The target was a flavin reductase-like domain-containing protein from Burkholderiales, with this sequence: MIISDTVSKPRAPFKPNDTESLLNQEQQKQLRNTLASFATGVTVVTALNPEGSPLGVTVNSFASVSLDPPLVLWSQVNTAPSHSGFLKAKTIVINVLSAEQRRLAAQFSRPDVDKFAGISYSLAQCGTPVLEDCAATFICEIIDHYYGGDHTIHLCKINSFQGHAPHPLIYCRGTYIESDA

The starting design was a minibinder of 94 residues: GEPLTIEDFQDDVRRSPAYRFEDDEDPNLFYVIGLDKDGNEIADFLVARNLEHKDDDDPRFHLYEYSDDDGVYKLLGRNIDVDDLYANLGHESV

A model of the two together, with the target as the first chain:
Amino acid sequence: MIISDTVSKPRAPFKPNDTESLLNQEQQKQLRNTLASFATGVTVVTALNPEGSPLGVTVNSFASVSLDPPLVLWSQVNTAPSHSGFLKAKTIVINVLSAEQRRLAAQFSRPDVDKFAGISYSLAQCGTPVLEDCAATFICEIIDHYYGGDHTIHLCKINSFQGHAPHPLIYCRGTYIESDA
Amino acid sequence: GEPLTIEDFQDDVRRSPAYRFEDDEDPNLFYVIGLDKDGNEIADFLVARNLEHKDDDDPRFHLYEYSDDDGVYKLLGRNIDVDDLYANLGHESV
């Protein structure tokens, strides 16, 4: 089928009401869509709440910072349900997803469900979930949080790391990219 | 884990305070309205089943986002699956 790049439907338009912001809502949508042209890996960041229940969230904002000291970062939208839990977390695991794990990426994006139900994982020494069969694993300590506008930047020190055989999951322009080996 | 279905996605949208689900007259179309913390509409997505993709066990969709400037839904994701819908509309994705 030849699809249409546009669809006309009767909708009330969203009118930008904030003319004094740096970007209106339409410009913010365009920025997000432009940022998506930068292909990324995909991670699930896992941790424990103070009471011991598991946390997990899918993000594509993971980036390296430094080799010495060994630092990485990731950013999280401030309105995320898990945000307060990660502000309190000390140990986290950054699970770099494999090309075979797009389903896992979707699971950890779901709202208001037990994200760990039916998921294969082991536990780090502190009890933090470590997802199985990933492309890489970083066991980290969050050492600082920085203001990032509508996001929080979490700076993390790597305490241990392991690369694995599976090829990584790649995300670009709203879709997961098949990796041809 | 069991594969996520389009029904799982729709149910997740319905229960999330970040979204409002809306049906269309065409049963192959539905809308996902993004809401800010105050309940104001900040995004409008249209999900259309790709009827030319004939695998009922692996249904595919076209994802559109409404453009106020142009007054139409513009294609955001072509022939994507349910996992890709979650990637585009998940709460905790950038």
């Amino acid at each position: 089928m030849i699809i249409s790049d546009t669809v006309s439907k009767p909708r009330a338009p969203f009118k930008p009401n904030d003319t004094e912001s740096l970007l209106n809502q339409e410009q913010q949508k365009q920025l997000r869509n432009t940022l998506a042209s930068f292909a990324t890996g995909v991670t699930v960041v896992t941790a424990l709440n103070p009471e011991g229940s598991p946390l997990g969230v899918t993000v594509n904002s993971f980036a390296s910072v430094s080799l010495d000291p060994p630092l990485v970062l990731w950013s999280q939208v401030n309105t995320a349900p898990s945000h307060s839990g990660f502000l309190k977390a000390k140990t986290i695991v950054i699970n770099v997803l494999s090309a075979e794990q797009r389903r896992l990426a979707a699971q950890f994006s779901r709202p208001d469900v037990d994200k760990f139900a039916g998921i294969s994982y082991s536990l780090a020494q502190c009890g933090t979930p470590v997802l199985e069969d990933c492309a890489a694993t970083f066991i980290c300590e969050i050492i600082d949080h920085y203001y990032g506008g509508d996001h929080t930047i979490h700076l993390c020190k790597i305490n241990s790391f392991q690369g694995h055989a599976p090829h990584p999951l790649i995300y670009c322009r709203g879709t997961y990219i098949e990796s041809d080996a | 884990g069991e594969p996520l279905t389009i029904e799982d996605f729709q149910d997740d949208v319905r229960r999330s305070p970040a979204y409002r689900f809306e049906d269309d007259e065409d049963p192959n179309l539905f809308y996902v309205i993004g809401l800010d913390k105050d309940g104001n509409e900040i995004a409008d997505f249209l999900v259309a089943r790709n009827l030319e993709h004939k695998d009922d066990d692996d249904p595919r969709f076209h994802l559109y986002e409404y453009s106020d400037d142009d007054g139409v839904y513009k294609l955001l994701g072509r022939n994507i699956d349910v996992d890709d819908l979650y990637a585009n509309l998940g709460h905790e994705s950038v």

The site had two broad parts. On one side, the binder's strands met the target's extended N-terminal segment and the helix carrying E26, K29 and R32. On the other, its helices and nearby loops faced the target's R102, R103, R110 and P111, along with the loop from Y171 to Y176.

All structures and binding outcomes here were computed, and none was measured. Each variant was built on the best design so far, which we will call the reference, and compared with it.

We begin with E41->N, in a binder loop where the glutamate only grazed the target's Q25. Predicted binding stayed about the same, and the edit was not kept. The asparagine made a backbone-to-backbone hydrogen bond with target K15, and binder V72 picked up target S8, apparently to little net effect.

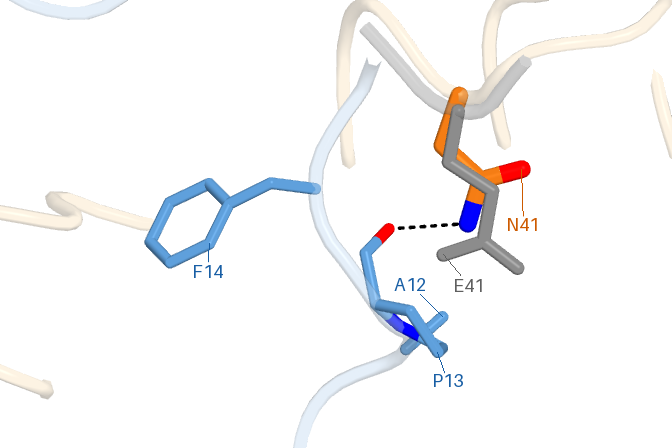
E41->N near target A12, P13 and F14, with the old side chain in gray, the new one in orange and target residues in blue. Here and below, any dashes link polar atoms that lie close in one sampled model; the text counts only contacts that most of the models share.

Next came L4->N, near the binder's N-terminus, where a loop leucine lay against target R103, A106 and R110. This was predicted to weaken binding greatly, so the leucine stayed. The variant could not be placed on the target reliably, leaving no new contacts to examine. Arginine has a hydrocarbon stem beneath its charged tip, and leucine probably covered those stems and the alanine better than a polar amide could.

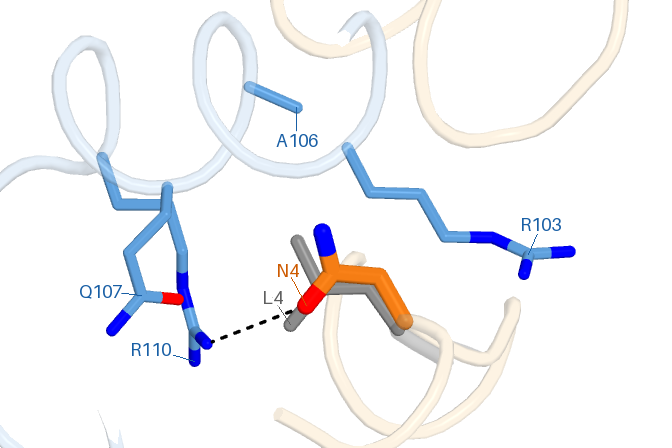
L4->N beside target R103, A106, Q107 and R110.

E52->D shortened a loop glutamate that rested on target M1 and hydrogen-bonded to its backbone. The edit was expected neither to help nor to hurt, and the reference stood. Aspartate gave up those contacts and merely brushed target I2, which suggests that the glutamate's hold on the chain end was worth little.

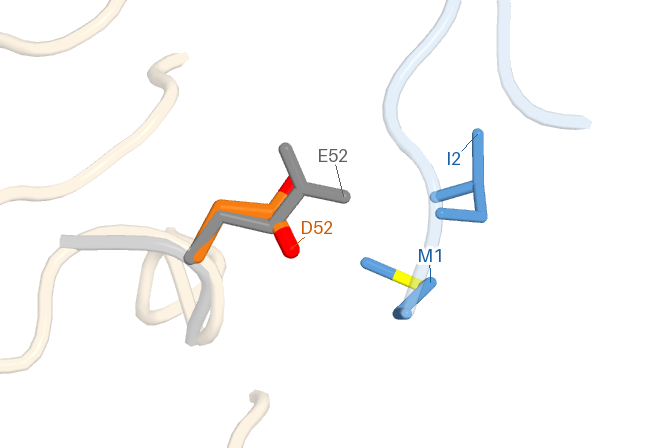
E52->D next to target M1 and I2.

P17->V/D44->E changed a loop proline with no persistent target contact and a third-strand aspartate that lay against target R11 in a salt bridge. The pair was expected to hurt binding badly and was dropped. No dependable model of the complex emerged. A longer acid may have disturbed the salt bridge, or losing proline may have loosened the binder's loop, but neither edit was tried alone.

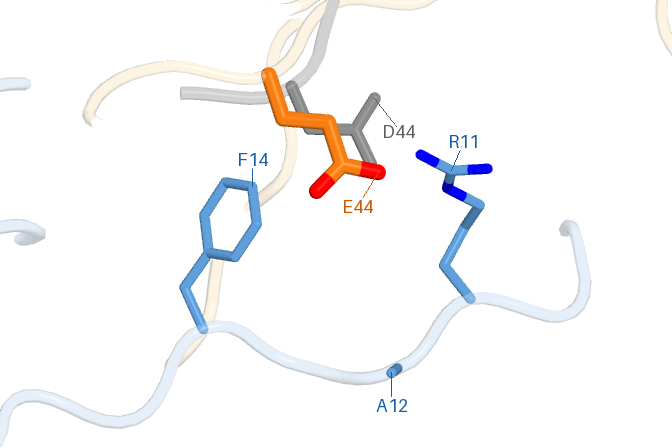
D44->E, with the variant laid onto the reference's pose, near target R11, A12 and F14.

Y73->L/N88->D involved both sides of the site. In the binder's fifth strand, Y73 paired its backbone with target V7 and leaned on V7 and K9. In its second helix, N88 sat against target G174 and hydrogen-bonded to that backbone. Binding was predicted to weaken sharply, and both edits were discarded. Without a reliable placement, we can only infer why. Leucine offers less flat surface than tyrosine, and aspartate cannot donate a side-chain hydrogen bond as asparagine can. Either could have mattered.

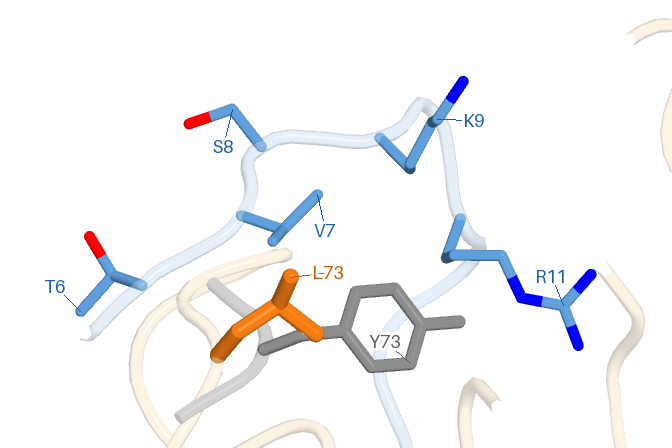
Y73->L, superimposed on the reference's pose, with target T6, V7, S8, K9 and R11.

D84->E lengthened an acid in the second helix. The aspartate formed a salt bridge with target R102, touched and hydrogen-bonded to T175, and bonded to the backbone of Y176. This edit was predicted to strengthen binding, and the variant became the reference. Glutamate kept the salt bridge and the bond to Y176, and now lay against both T175 and Y176. Its extra methylene probably improved the fit enough to outweigh losing the T175 hydrogen bond and a bridge from binder D83 to target R102.

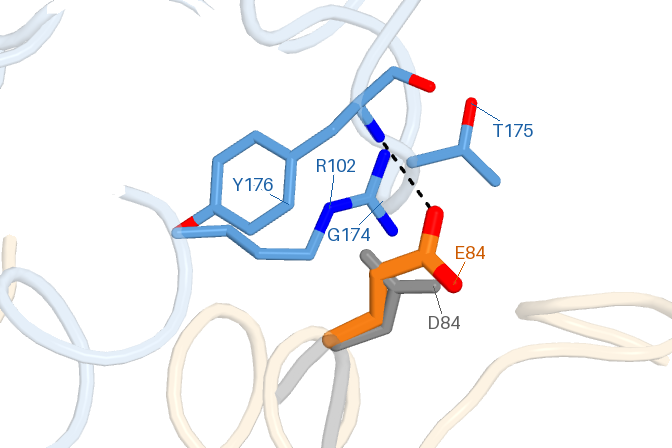
D84->E among target R102, G174, T175 and Y176.

D12->T/E92->S replaced two acids. In the binder's first helix, D12 touched target R110 and P111 and paired with the arginine's charge. In its C-terminal loop, E92 met target V57, A80 and P81, hydrogen-bonded to S82 and formed a salt bridge with K115. Together the edits were expected to hurt severely, and neither was carried forward. The complex was too uncertain to read contacts from. Removing acids from beside basic partners is a plausible cause, though the two effects cannot be separated here.

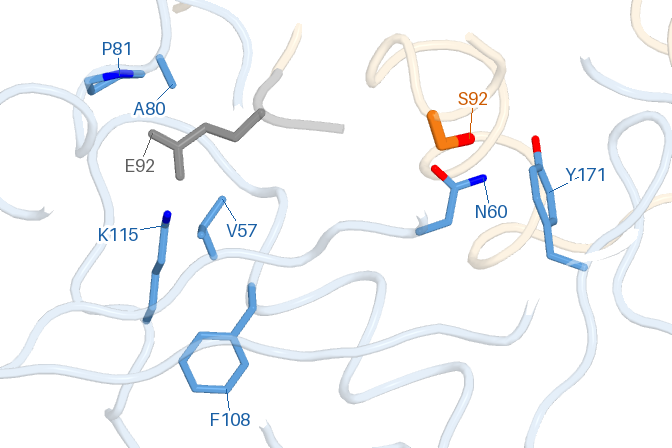
E92->S, overlaid on the reference's pose, with target V57, N60, A80, P81, F108, K115 and Y171.

At the end of the second helix, G90->F replaced a glycine that scarcely reached target S109. The edit was expected to help, and it joined E84 in the reference. The new ring settled against target S109 and P111. Aromatic rings pack well on proline, so covering that surface was the likely benefit. Its neighbors shifted too: binder H91 left target S109 and P111 for T58, and binder E92 gained a backbone pairing with T58.

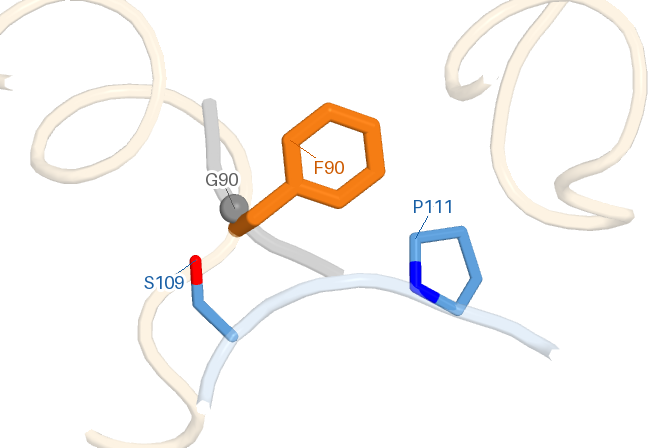
G90->F alongside target S109 and P111.

E92->G then removed a side chain entirely. In the current reference, this glutamate touched target V57 and A80, hydrogen-bonded to Q76 and S82, and paired its backbone with target T58 and V77. Predicted binding hardly moved, and E92 was retained. Glycine preserved only the backbone bond to T58, while binder S93 lost touch with target V59 and S61. The contacts do not explain this tolerance. It hints that D12 mattered more in the earlier pair, although the surroundings of E92 had changed since then.

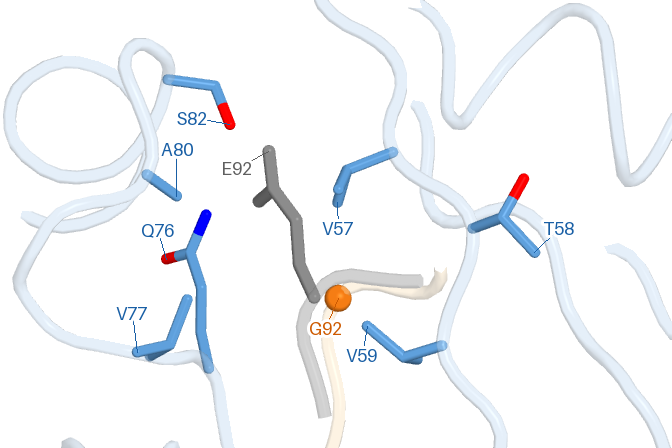
E92->G with target V57, T58, V59, Q76, V77, A80 and S82.

In the first helix, R15->K exchanged an arginine that rested on target P111, close to the like charge of R110. The prediction was essentially unchanged, so the arginine remained. Lysine touched target P111 and D112 and hydrogen-bonded to both backbones. It still held a positive charge near R110, which may have limited any benefit.

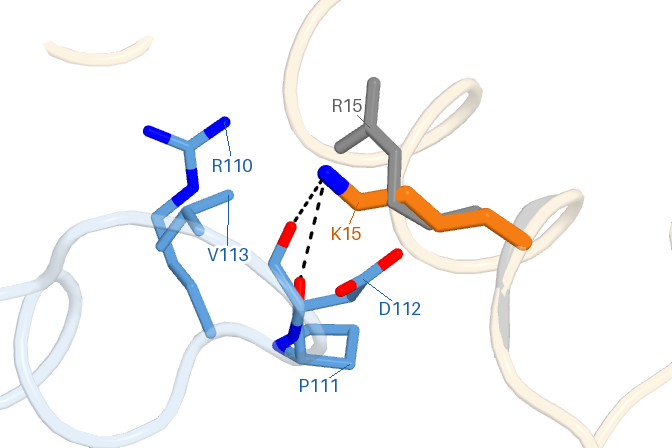
R15->K near target R110, P111, D112 and V113.

E65->W/G77->V altered two binder strands. In the fourth, E65 lay against target K29 and formed a salt bridge with R32; in the fifth, G77 had no lasting contact. The variant was predicted to strengthen binding, and both edits entered the reference. Tryptophan spread across target E26, K29 and Q30, and valine reached G174. Binder R49 and L51 also engaged target M1. Broad coverage of the target helix may have been worth more than the salt bridge, but this variant alone could not assign the credit.

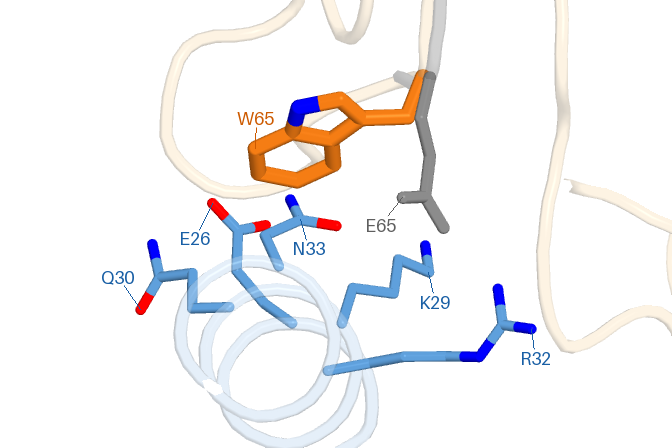
E65->W facing target E26, K29, Q30, R32 and N33.

D69->N neutralized a loop aspartate that sat against target E26, making a backbone hydrogen bond to it despite their like charges. No appreciable change in binding was expected, and the edit was set aside. Asparagine kept the backbone bond and added another hydrogen bond to E26. Water may already have screened the repulsion, leaving little to gain.

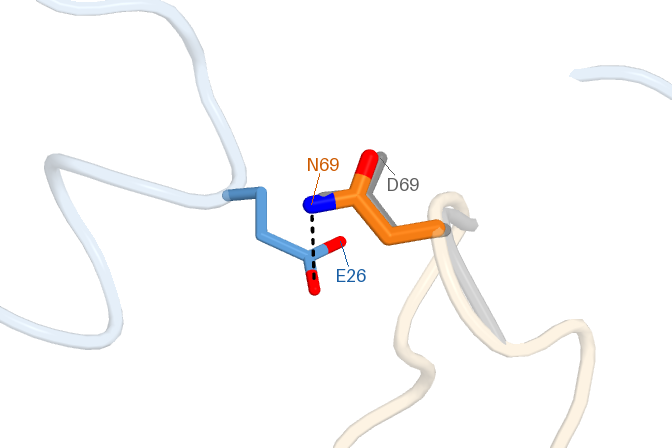
D69->N beside target E26.

H91->M changed the loop residue just after the second helix, where histidine touched target T58 and hydrogen-bonded to Y176. This was expected to help binding, and the variant took over as the reference. Methionine nestled among target T58, V59, N60 and Y171. A flexible, nonpolar chain probably fitted that space better than the polar ring, even though the histidine's hydrogen bond disappeared, as did those from binder E92 to target Q76 and V77.

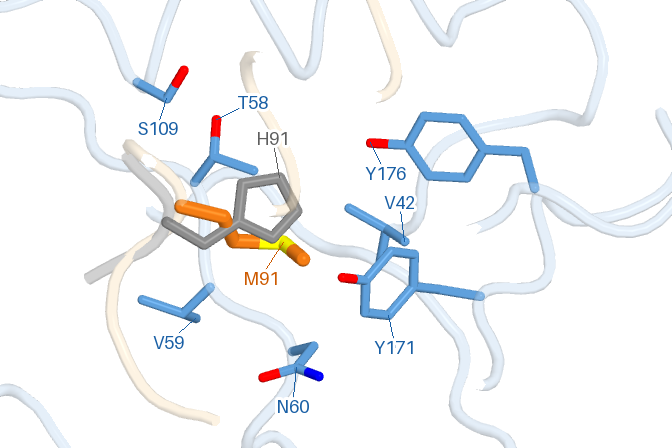
H91->M with target V42, T58, V59, N60, S109, Y171 and Y176.

D69->S/V77->A returned to the binder's aspartate beside target E26 and its valine on target G174. Binding was predicted to stay level, and the reference was unchanged. Serine hydrogen-bonded to E26, and alanine still reached G174. Once again, removing the charge at binder position 69 brought no evident gain. The valine's bulk also seemed dispensable, which points toward W65 in the earlier pair without proving it, since alanine preserved the contact.

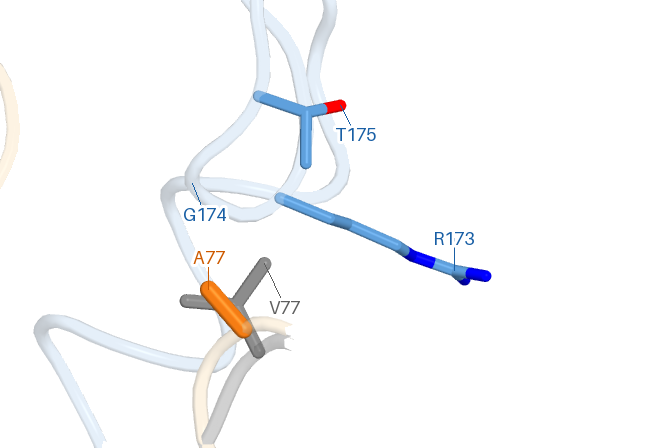
V77->A near target R173, G174 and T175.

F45->Y added a hydroxyl to a third-strand ring that leaned on target K29. The expected effect was negligible, and phenylalanine stayed. Tyrosine only skimmed K29, so close packing from this position was probably a minor contribution.

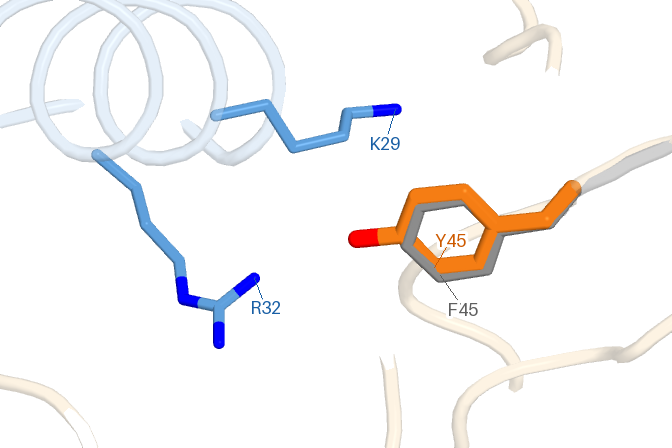
F45->Y next to target K29 and R32.

In the fifth strand, V72->K put a long, charged side chain where valine touched target T6. Predicted binding was much as before, and the edit was not adopted. Lysine also rested on T6, perhaps using its hydrocarbon stem while leaving its charge in water.

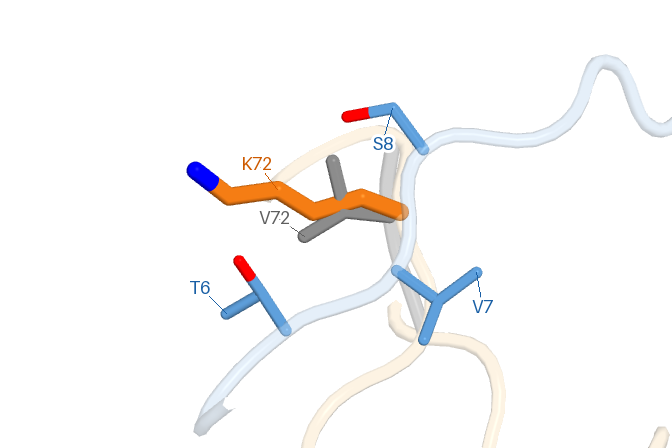
V72->K alongside target T6, V7 and S8.

N40->F replaced a loop asparagine that hydrogen-bonded to target K15. It was predicted neither to strengthen nor to weaken binding, and the reference held. The ring lost that bond and made only glancing contact with target N17, apparently finding no surface to settle on.

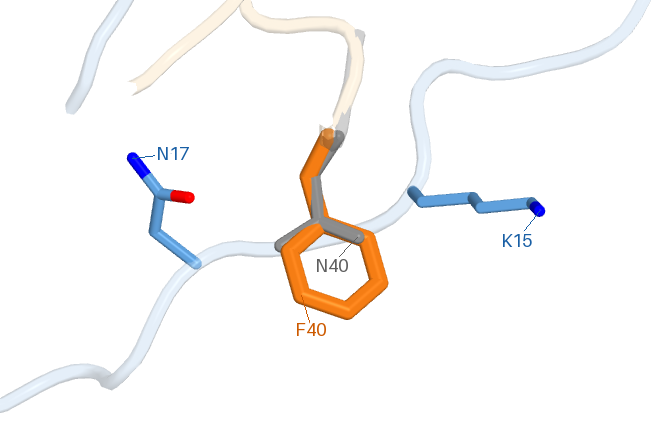
N40->F near target K15 and N17.

The best design overall therefore carried E65->W/G77->V/D84->E/G90->F/H91->M. It was predicted to bind far more strongly than the start, with a confidently modelled interface.

Its sequence was: GEPLTIEDFQDDVRRSPAYRFEDDEDPNLFYVIGLDKDGNEIADFLVARNLEHKDDDDPRFHLYWYSDDDGVYKLLVRNIDVDELYANLFMESV

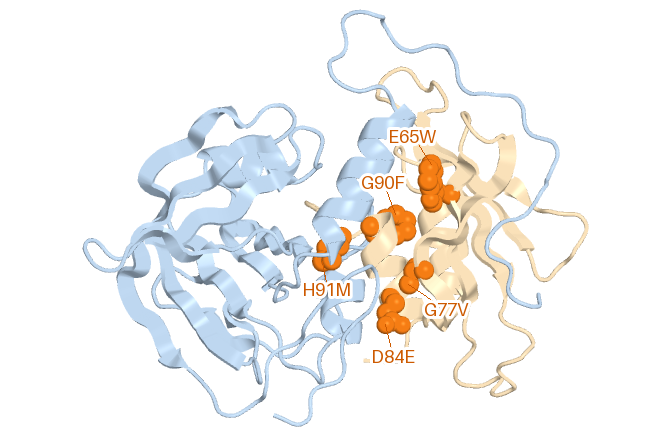
The whole final complex, with the target in pale blue, the binder in pale orange and side chains that differ from the start as orange spheres.

So what does this target want from a binder? The predictions favored nonpolar packing, with acids placed beside the target's arginines. Around the binder's second helix, that meant glutamate at 84 reaching target R102 and Y176, an aromatic ring at 90 on target P111, and methionine at 91 against target T58 to N60 and Y171. Binder position 4 called for a hydrophobic side chain such as leucine. On the strands, the predictions favored tryptophan at 65 across the target helix, together with a small nonpolar residue at 77.

The clearest thing to avoid was a polar amide at binder position 4. The predictions also favored leaving binder D12, P17, D44, Y73 and N88 alone, though that evidence came only from paired edits. The substitutions at binder positions 15, 40, 41, 45, 52, 69 and 72, and glycine at 92, made little difference. An added hydrogen bond or a relieved repulsion was not enough there, whereas every predicted gain came with a side chain that lay against more of the target.